The target was a surface-adhesin protein E-like domain-containing protein from bacteria.

Target sequence: MRQFLAIGILAFPFCAMANWSEYAVQPNGDVHFFDSSRIERQGNVVTVWTRVRYKTSIMAASSYQSRVRINCVDKSEAIVQSTFFSDREWEKPAMATNKNAKPAVPVQDKSPSARLMNLVCGL

Starting nanobody, numbered sequentially rather than by an antibody scheme: EVQLVESGGGLVQTGDSLRLSCAASGSTLGIEMMAWFRQAPGKQRELVARVLFDGKTYYADFAKVRFTISRDTAKQTVYLQMSSLRPEDTAVYYCAVFINIQMYWGQGTQVTVSS

In silico complex, binder last:
Amino acid sequence: MRQFLAIGILAFPFCAMANWSEYAVQPNGDVHFFDSSRIERQGNVVTVWTRVRYKTSIMAASSYQSRVRINCVDKSEAIVQSTFFSDREWEKPAMATNKNAKPAVPVQDKSPSARLMNLVCGL
Amino acid sequence: EVQLVESGGGLVQTGDSLRLSCAASGSTLGIEMMAWFRQAPGKQRELVARVLFDGKTYYADFAKVRFTISRDTAKQTVYLQMSSLRPEDTAVYYCAVFINIQMYWGQGTQVTVSS
């Protein structure tokens, strides 16, 4: 009797699961998250994925996802990728993704960006 | 320092057409979305139409047939072509832009459609 052993164990790369942690709720009811499983650090620069769930849609967008680069020394942030969604839960197909990095701007005091900077730059 | 200047409003008759314009200035950052909103007396401000940085459009149901939004990226200007105007289109029309996660609003232009 011949055993048929076709062992093709396809080892797919293990992808880290996203871990969306809430870090701010604005007075207008918008809720901000970051992915604590995907924090990239290079010197004084931290790059992280963020999300916003809008309480009230903004120009027919109900949620937003971005890749943000934060300079922990000069306290600036740059959006390097942004994606708009028509639903509140990032489940529908993206409305649009902008991959053009924006120039850095100073992080404003008492903003959601300031809270995020304090969290990720302390690491 | 972002400024929005609307123009093109006025008094017209039922069935007429109008073209609204809004020029944005004062930012070197890219404008991700440009939109028209309207507010009729005693009503909440409502989205009419918006256009994304890549040219994709969205229209409220009342606007889908009769209104066309477009943008001129070189001029940082958004337009609303309104056709077959009705008395219920009477409102203040506001331009709005979304830049770097922040909304900016124009001061509005009055559109009045008489019977």

Every structure and outcome here was computed, so all statements about binding are predictions with no measurement behind them.

Trial 1 made the mutation G30Y in CDR1 of the starting nanobody, which served as the template, meaning the best design so far. The backbone of Gly30 had formed a hydrogen bond with the target's Lys102. The mutant performed about as well as the template in silico and was not kept. The tyrosine lay against the target's Lys102 and Pro103, but the hydrogen bond disappeared, as did the contact between the binder's Leu29 and that proline. The gains and losses may simply have canceled.

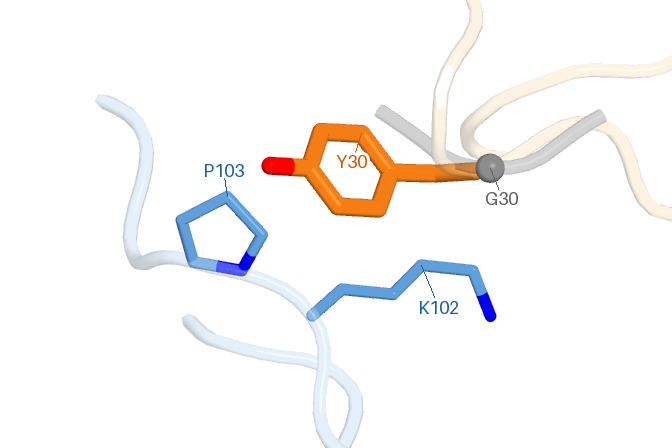
G30Y beside target Lys102 and Pro103, with the old residue in gray, the new one in orange and the target's residues in blue. Only one of the repeated predictions is pictured each time, with dashes for its possible hydrogen bonds; the text counts only contacts that most of the models share.

Trial 2 introduced R50K in CDR2, where Arg50 had rested against the target's Met59 and hydrogen-bonded to its backbone. This design underperformed the template by a wide margin in silico. No reliable bound arrangement emerged, so the lysine's contacts could not be read. Since lysine preserves the positive charge, charge alone was evidently not enough. Arginine's longer reach and flat guanidinium group were probably needed to engage the backbone of this target loop.

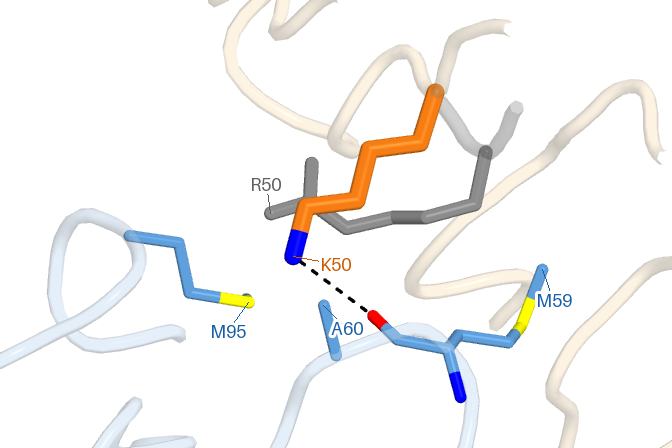
R50K with target Met59, Ala60 and Met95.

Trial 3 combined R50W with Y58I. Arg50 had held the target's Met59, and the binder's Tyr58 had touched the neighboring Ala60. In silico, the pair severely underperformed the template, and again the complex could not be modeled with confidence. A rigid tryptophan would be a poor mimic of arginine, and losing Arg50 had already proved costly in trial 2. That loss might have been explanation enough, though the share due to Y58I remained unknown.

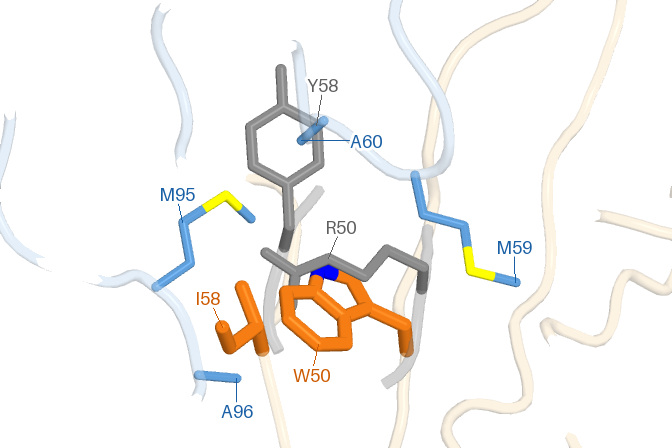
R50W and Y58I with target Met59, Ala60, Met95 and Ala96.

Trial 4 tested A35V. The small side chain of Ala35 had sat against the target's Met59, which was also flanked by the binder's Met33, Phe37, Leu47, Arg50, Phe98 and Met103. The result was a design that underperformed drastically in silico, with no trustworthy placement on the target. Valine branches right next to the backbone, and its extra bulk plausibly intruded on the space occupied by the target's methionine.

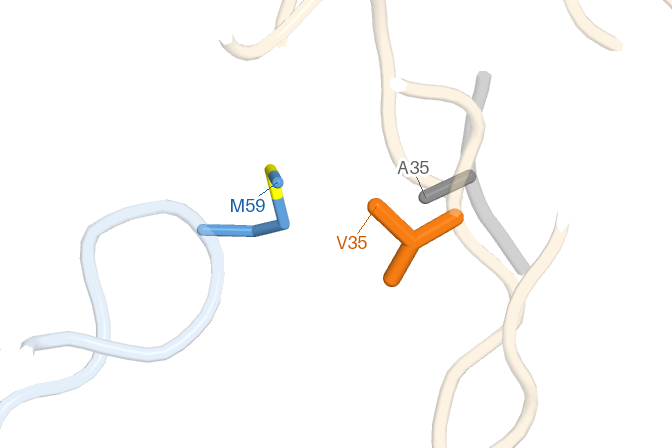
A35V with target Met59.

Trial 5 paired M33A in CDR1 with I101L in CDR3. Met33 had contacted the target's Met59 and Phe84, while Ile101 had contacted its Tyr64. The double mutant came out roughly level with the template in silico and was set aside. Ala33 only grazed Met59, whereas Leu101 kept Tyr64 and also reached the target's Ile79. A gain at one site may have offset a loss at the other, or neither mutation may have mattered much.

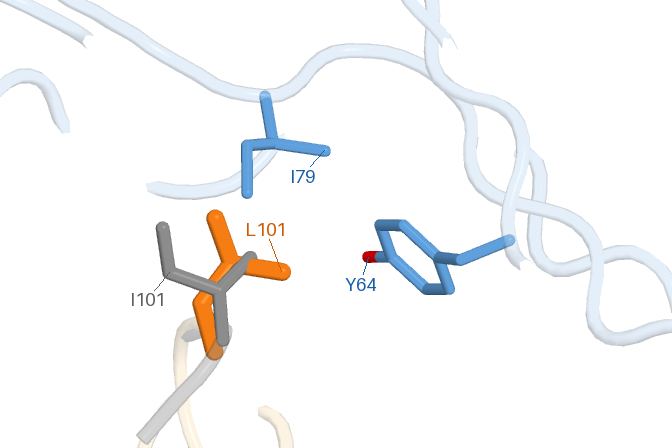
I101L with target Tyr64 and Ile79.

Trial 6 made the single mutation M33L, replacing the methionine that lay against target Met59 and Phe84. It underperformed the template in silico. Leucine touched the same target residues, so the contacts did not explain the drop. Given that alanine had been tolerated alongside I101L, the trouble may have been an awkward fit of the branched side chain, which cannot bend as methionine does.

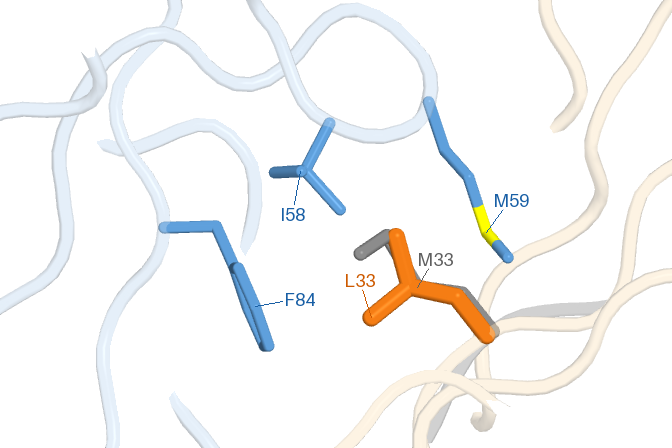
M33L with target Ile58, Met59 and Phe84.

In trial 7 the mutation was L52F, at a CDR2 leucine that had touched the target's Met95. The mutant outperformed the template in silico and took its place. Phenylalanine retained Met95 and extended to the target's Phe84 and Ala96, although the binder's Lys56 lost its hydrogen bond to the Met95 backbone. The broad ring probably covered this nonpolar patch on the target's strands more fully than leucine had, enough to outweigh the lost bond.

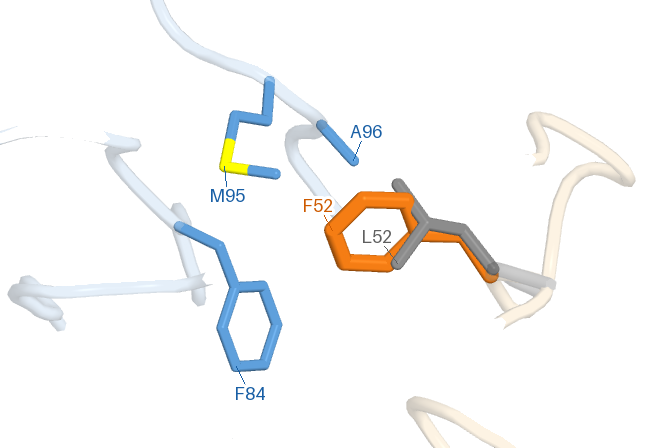
L52F with target Phe84, Met95 and Ala96.

Trial 8 applied F53L to the new template, in which Phe53 stretched along the target's Ala96, Thr97 and Asn98. In silico this variant underperformed heavily. The leucine did little more than brush Asn98, and CDR1 suffered too: Gly30 lost its hydrogen bond to target Lys102, and Glu32 lost one that it had made to target Asn98 in this template. The flat ring therefore seemed both to cover the strand and to help seat the neighboring binder loop.

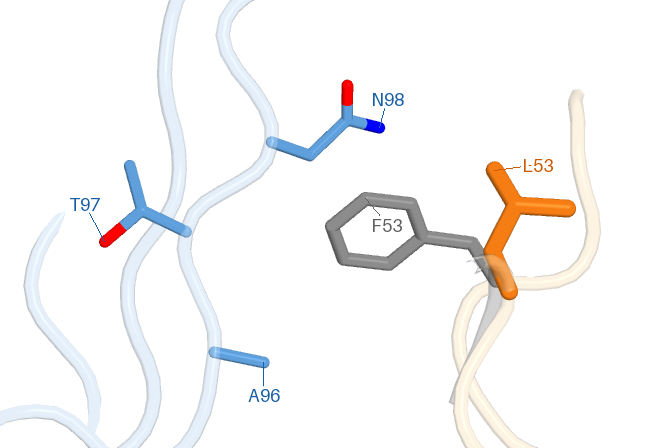
F53L with target Ala96, Thr97 and Asn98.

Trial 9 brought together E32D and I99L. Glu32 had hydrogen-bonded to the target's Ser82 and Asn98, leaned on Phe84 and Lys102, and formed a salt bridge with that lysine. Ile99, in CDR3, had made no consistent contact with the target. Together the mutations outperformed the template in silico, and both were carried forward.

Asp32 gave up the bond to Ser82 but kept the salt bridge, the bond to Asn98 and the contact with Phe84. Leu99 now lay against target Lys102, and the binder's Lys56 met target Ala96. Lysine has a charged tip on a hydrocarbon stem, so an acid and a leucine may have suited its different parts. Neither mutation was tested alone, and the credit could not be divided.

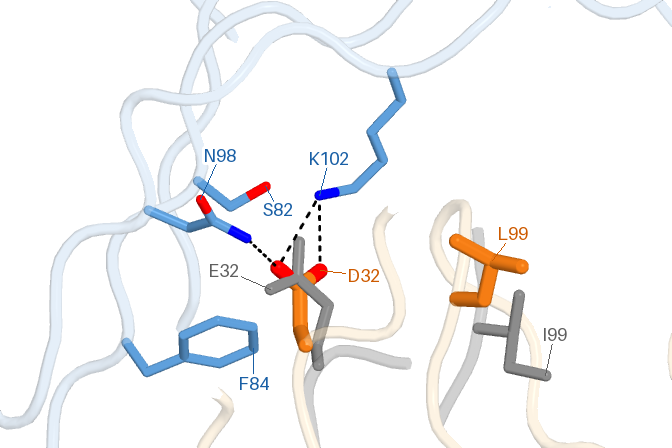
E32D and I99L with target Ser82, Phe84, Asn98 and Lys102.

Trial 10 combined L29S and D32F in CDR1. Leu29 had touched the target's Pro103, and Asp32 had engaged its Phe84, Asn98 and Lys102. This combination greatly underperformed the template in silico. Ser29 found no stable partner, while Phe32 spread over target Ser82, Phe84, Ala96 and Asn98 without the aspartate's salt bridge or hydrogen bond.

Elsewhere, the binder's Met33 reached target Ile58, and Lys56 traded target Ala96 for a hydrogen bond to the Met95 backbone. In CDR3, Leu99 and Ile101 lost target Lys102 and Tyr64, respectively. Removal of the acid was a likely cause of the decline, but L29S could also have contributed.

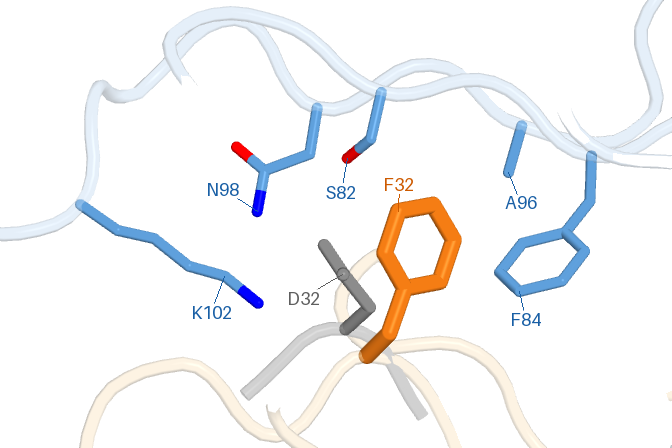
D32F with target Ser82, Phe84, Ala96, Asn98 and Lys102.

Trial 11 made F98Y in CDR3, where Phe98 had nestled against the target's Ile58, Met59 and Phe84. The tyrosine variant outperformed in silico and became the template. Its ring preserved all of that packing while also touching and hydrogen-bonding to the target's Tyr54, and the binder's Ile101 gained contact with target Val52. The added hydroxyl apparently found a polar partner at the edge of a hydrophobic patch without disturbing the fit of the ring.

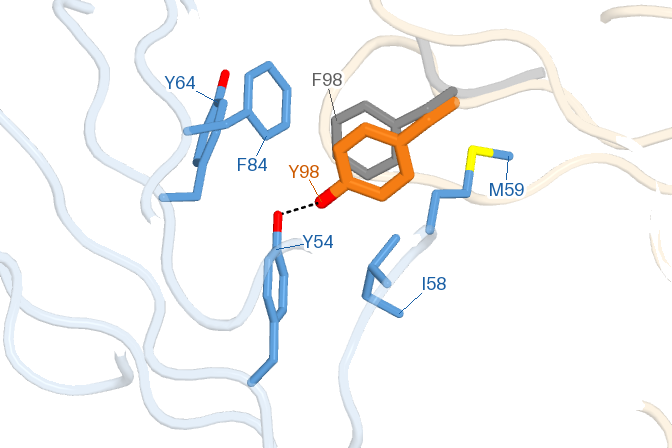
F98Y with target Tyr54, Ile58, Met59, Tyr64 and Phe84.

Trial 12 joined L29I to Y98W. Leu29 had rested on the target's Pro103, and Tyr98 had contacted its Tyr54, Ile58, Met59 and Phe84, with a hydrogen bond to Tyr54. The template held its place, as the pair underperformed it in silico. Ile29 still touched the proline and Trp98 kept the same neighbors, but the hydrogen bond was gone. The binder's Lys56, Leu99 and Ile101 also lost target Ala96, Lys102 and Val52, respectively. The bulkier indole, lacking tyrosine's hydroxyl, may have shifted the interface, although its effect was not separated from that of L29I.

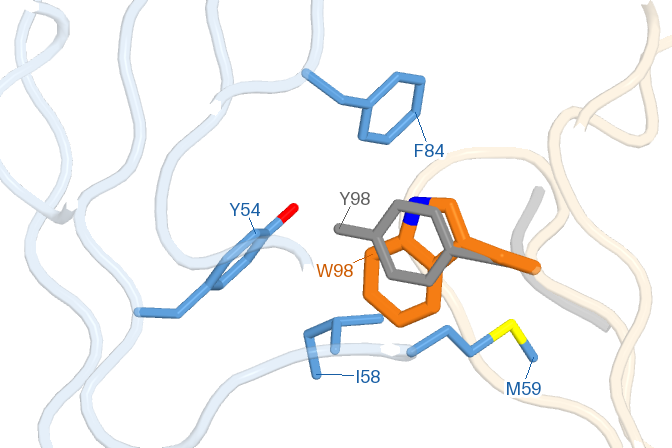
Y98W with target Tyr54, Ile58, Met59 and Phe84.

Trial 13 examined L29W, again replacing the leucine that touched target Pro103. In silico, the design neither outperformed nor underperformed the template to any clear degree, and it was not adopted. Tryptophan rested on the same proline and picked up no further partner. This suggested an open edge of the interface, with room for a large side chain but little reward for one.

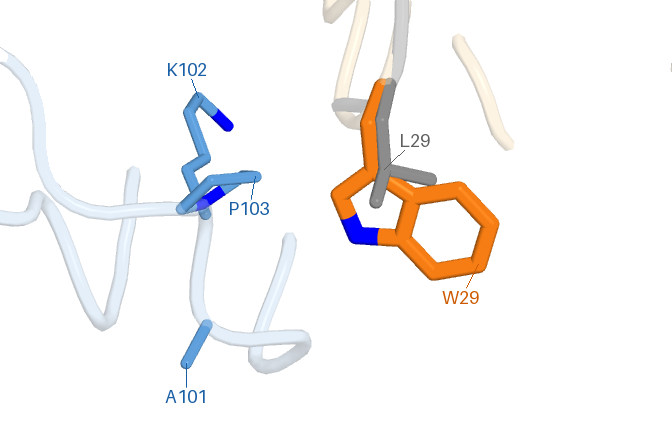
L29W with target Ala101, Lys102 and Pro103.

Trial 14 tested D32L alone. Asp32 had touched the target's Phe84, hydrogen-bonded to Asn98 and paired with the charge of Lys102. The mutant underperformed sharply in silico. Leucine contacted all of those residues and target Ser82 as well, but it could form neither the hydrogen bond nor the salt bridge. The binder's Leu99 and Ile101 also slipped off target Lys102 and Val52. Because leucine resembles aspartate in shape, the result pointed to a need for the carboxylate, in agreement with trial 10.

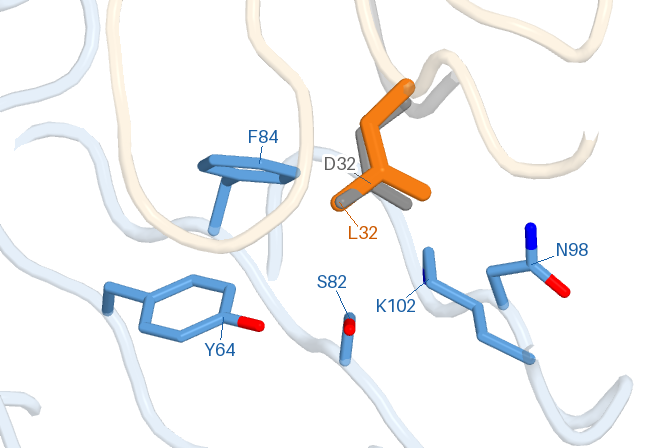
D32L with target Tyr64, Ser82, Phe84, Asn98 and Lys102.

Trial 15 introduced M34Y at a CDR1 methionine that had only marginal contact with the target's Met59. Performance in silico was essentially unchanged, and the template stayed as it was. Tyr34 made no lasting contact with the target. This position usually points into a nanobody's core, which may explain why it had so little influence on the interface.

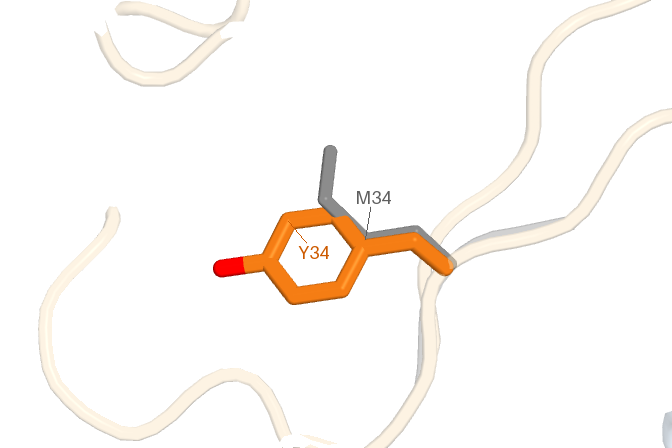
M34Y, with no target residue near enough to be drawn.

Trial 16 paired A35L with I101D. Ala35 had adjoined the target's Met59, and Ile101 had lain against its Val52, Tyr64 and Ile79. The design underperformed the template in silico. Asp101 touched and hydrogen-bonded to Tyr64 but lost Val52 and Ile79, nonpolar residues poorly suited to a charged partner. Leu35 still contacted Met59, yet the binder's Phe37 moved from that methionine to target Ile58, Arg50 no longer packed against it, and Leu47 lost target Ala60.

These shifts suggested crowding at position 35, as suspected for valine, though leucine branches farther from the backbone and may have been easier to accommodate. Either mutation, or both, could have caused the decline.

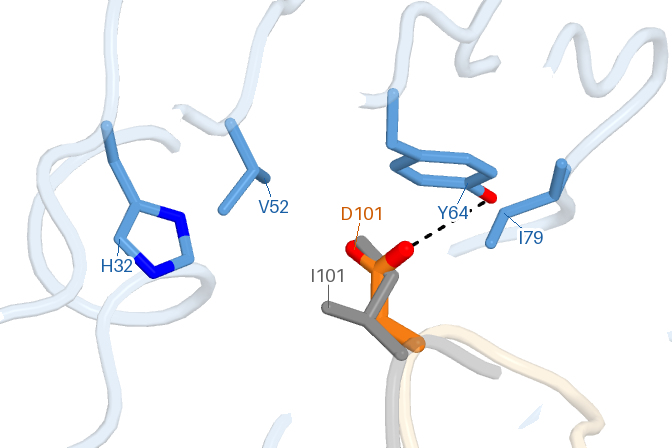
I101D with target His32, Val52, Tyr64 and Ile79.

The best design overall was the template from trial 11, carrying E32D, L52F, F98Y and I99L. It far outperformed the starting nanobody in silico, and its interface was predicted with confidence.

Final sequence: EVQLVESGGGLVQTGDSLRLSCAASGSTLGIDMMAWFRQAPGKQRELVARVFFDGKTYYADFAKVRFTISRDTAKQTVYLQMSSLRPEDTAVYYCAVYLNIQMYWGQGTQVTVSS

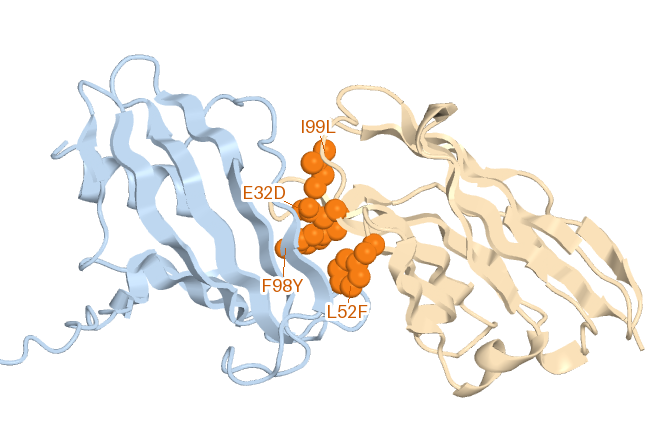
The whole final complex, with the target in pale blue, the binder in pale orange and the side chains that differ from the start as orange spheres.

Taken together, the predictions favored a binder that closely surrounded the target's Met59, with a small Ala35, a flexible Met33, nonpolar support from Phe37, Leu47 and Met103, and Arg50 bonded to the target backbone. They favored aromatic rings at binder positions 52 and 53 to cover target Phe84 and the stretch from Met95 to Asn98. At binder position 98 they preferred tyrosine, which combined hydrophobic packing with a hydrogen bond to target Tyr54. They also called for an acid at binder position 32, facing target Asn98 and Lys102, with the best result coming from aspartate accompanied by Leu99. An aliphatic residue at binder position 101 appeared to suit target Val52, Tyr64 and Ile79.

Larger aromatic residues at binder positions 29, 30 and 34 brought no predicted benefit. The computed outcomes argued against replacing Arg50, even with lysine, and against enlarging Ala35, putting leucine at position 33 or 53, or exchanging the acid at position 32 for a hydrophobic residue. Tryptophan at position 98 and aspartate at position 101 also looked unfavorable, though less certainly, since each was tested only alongside another mutation.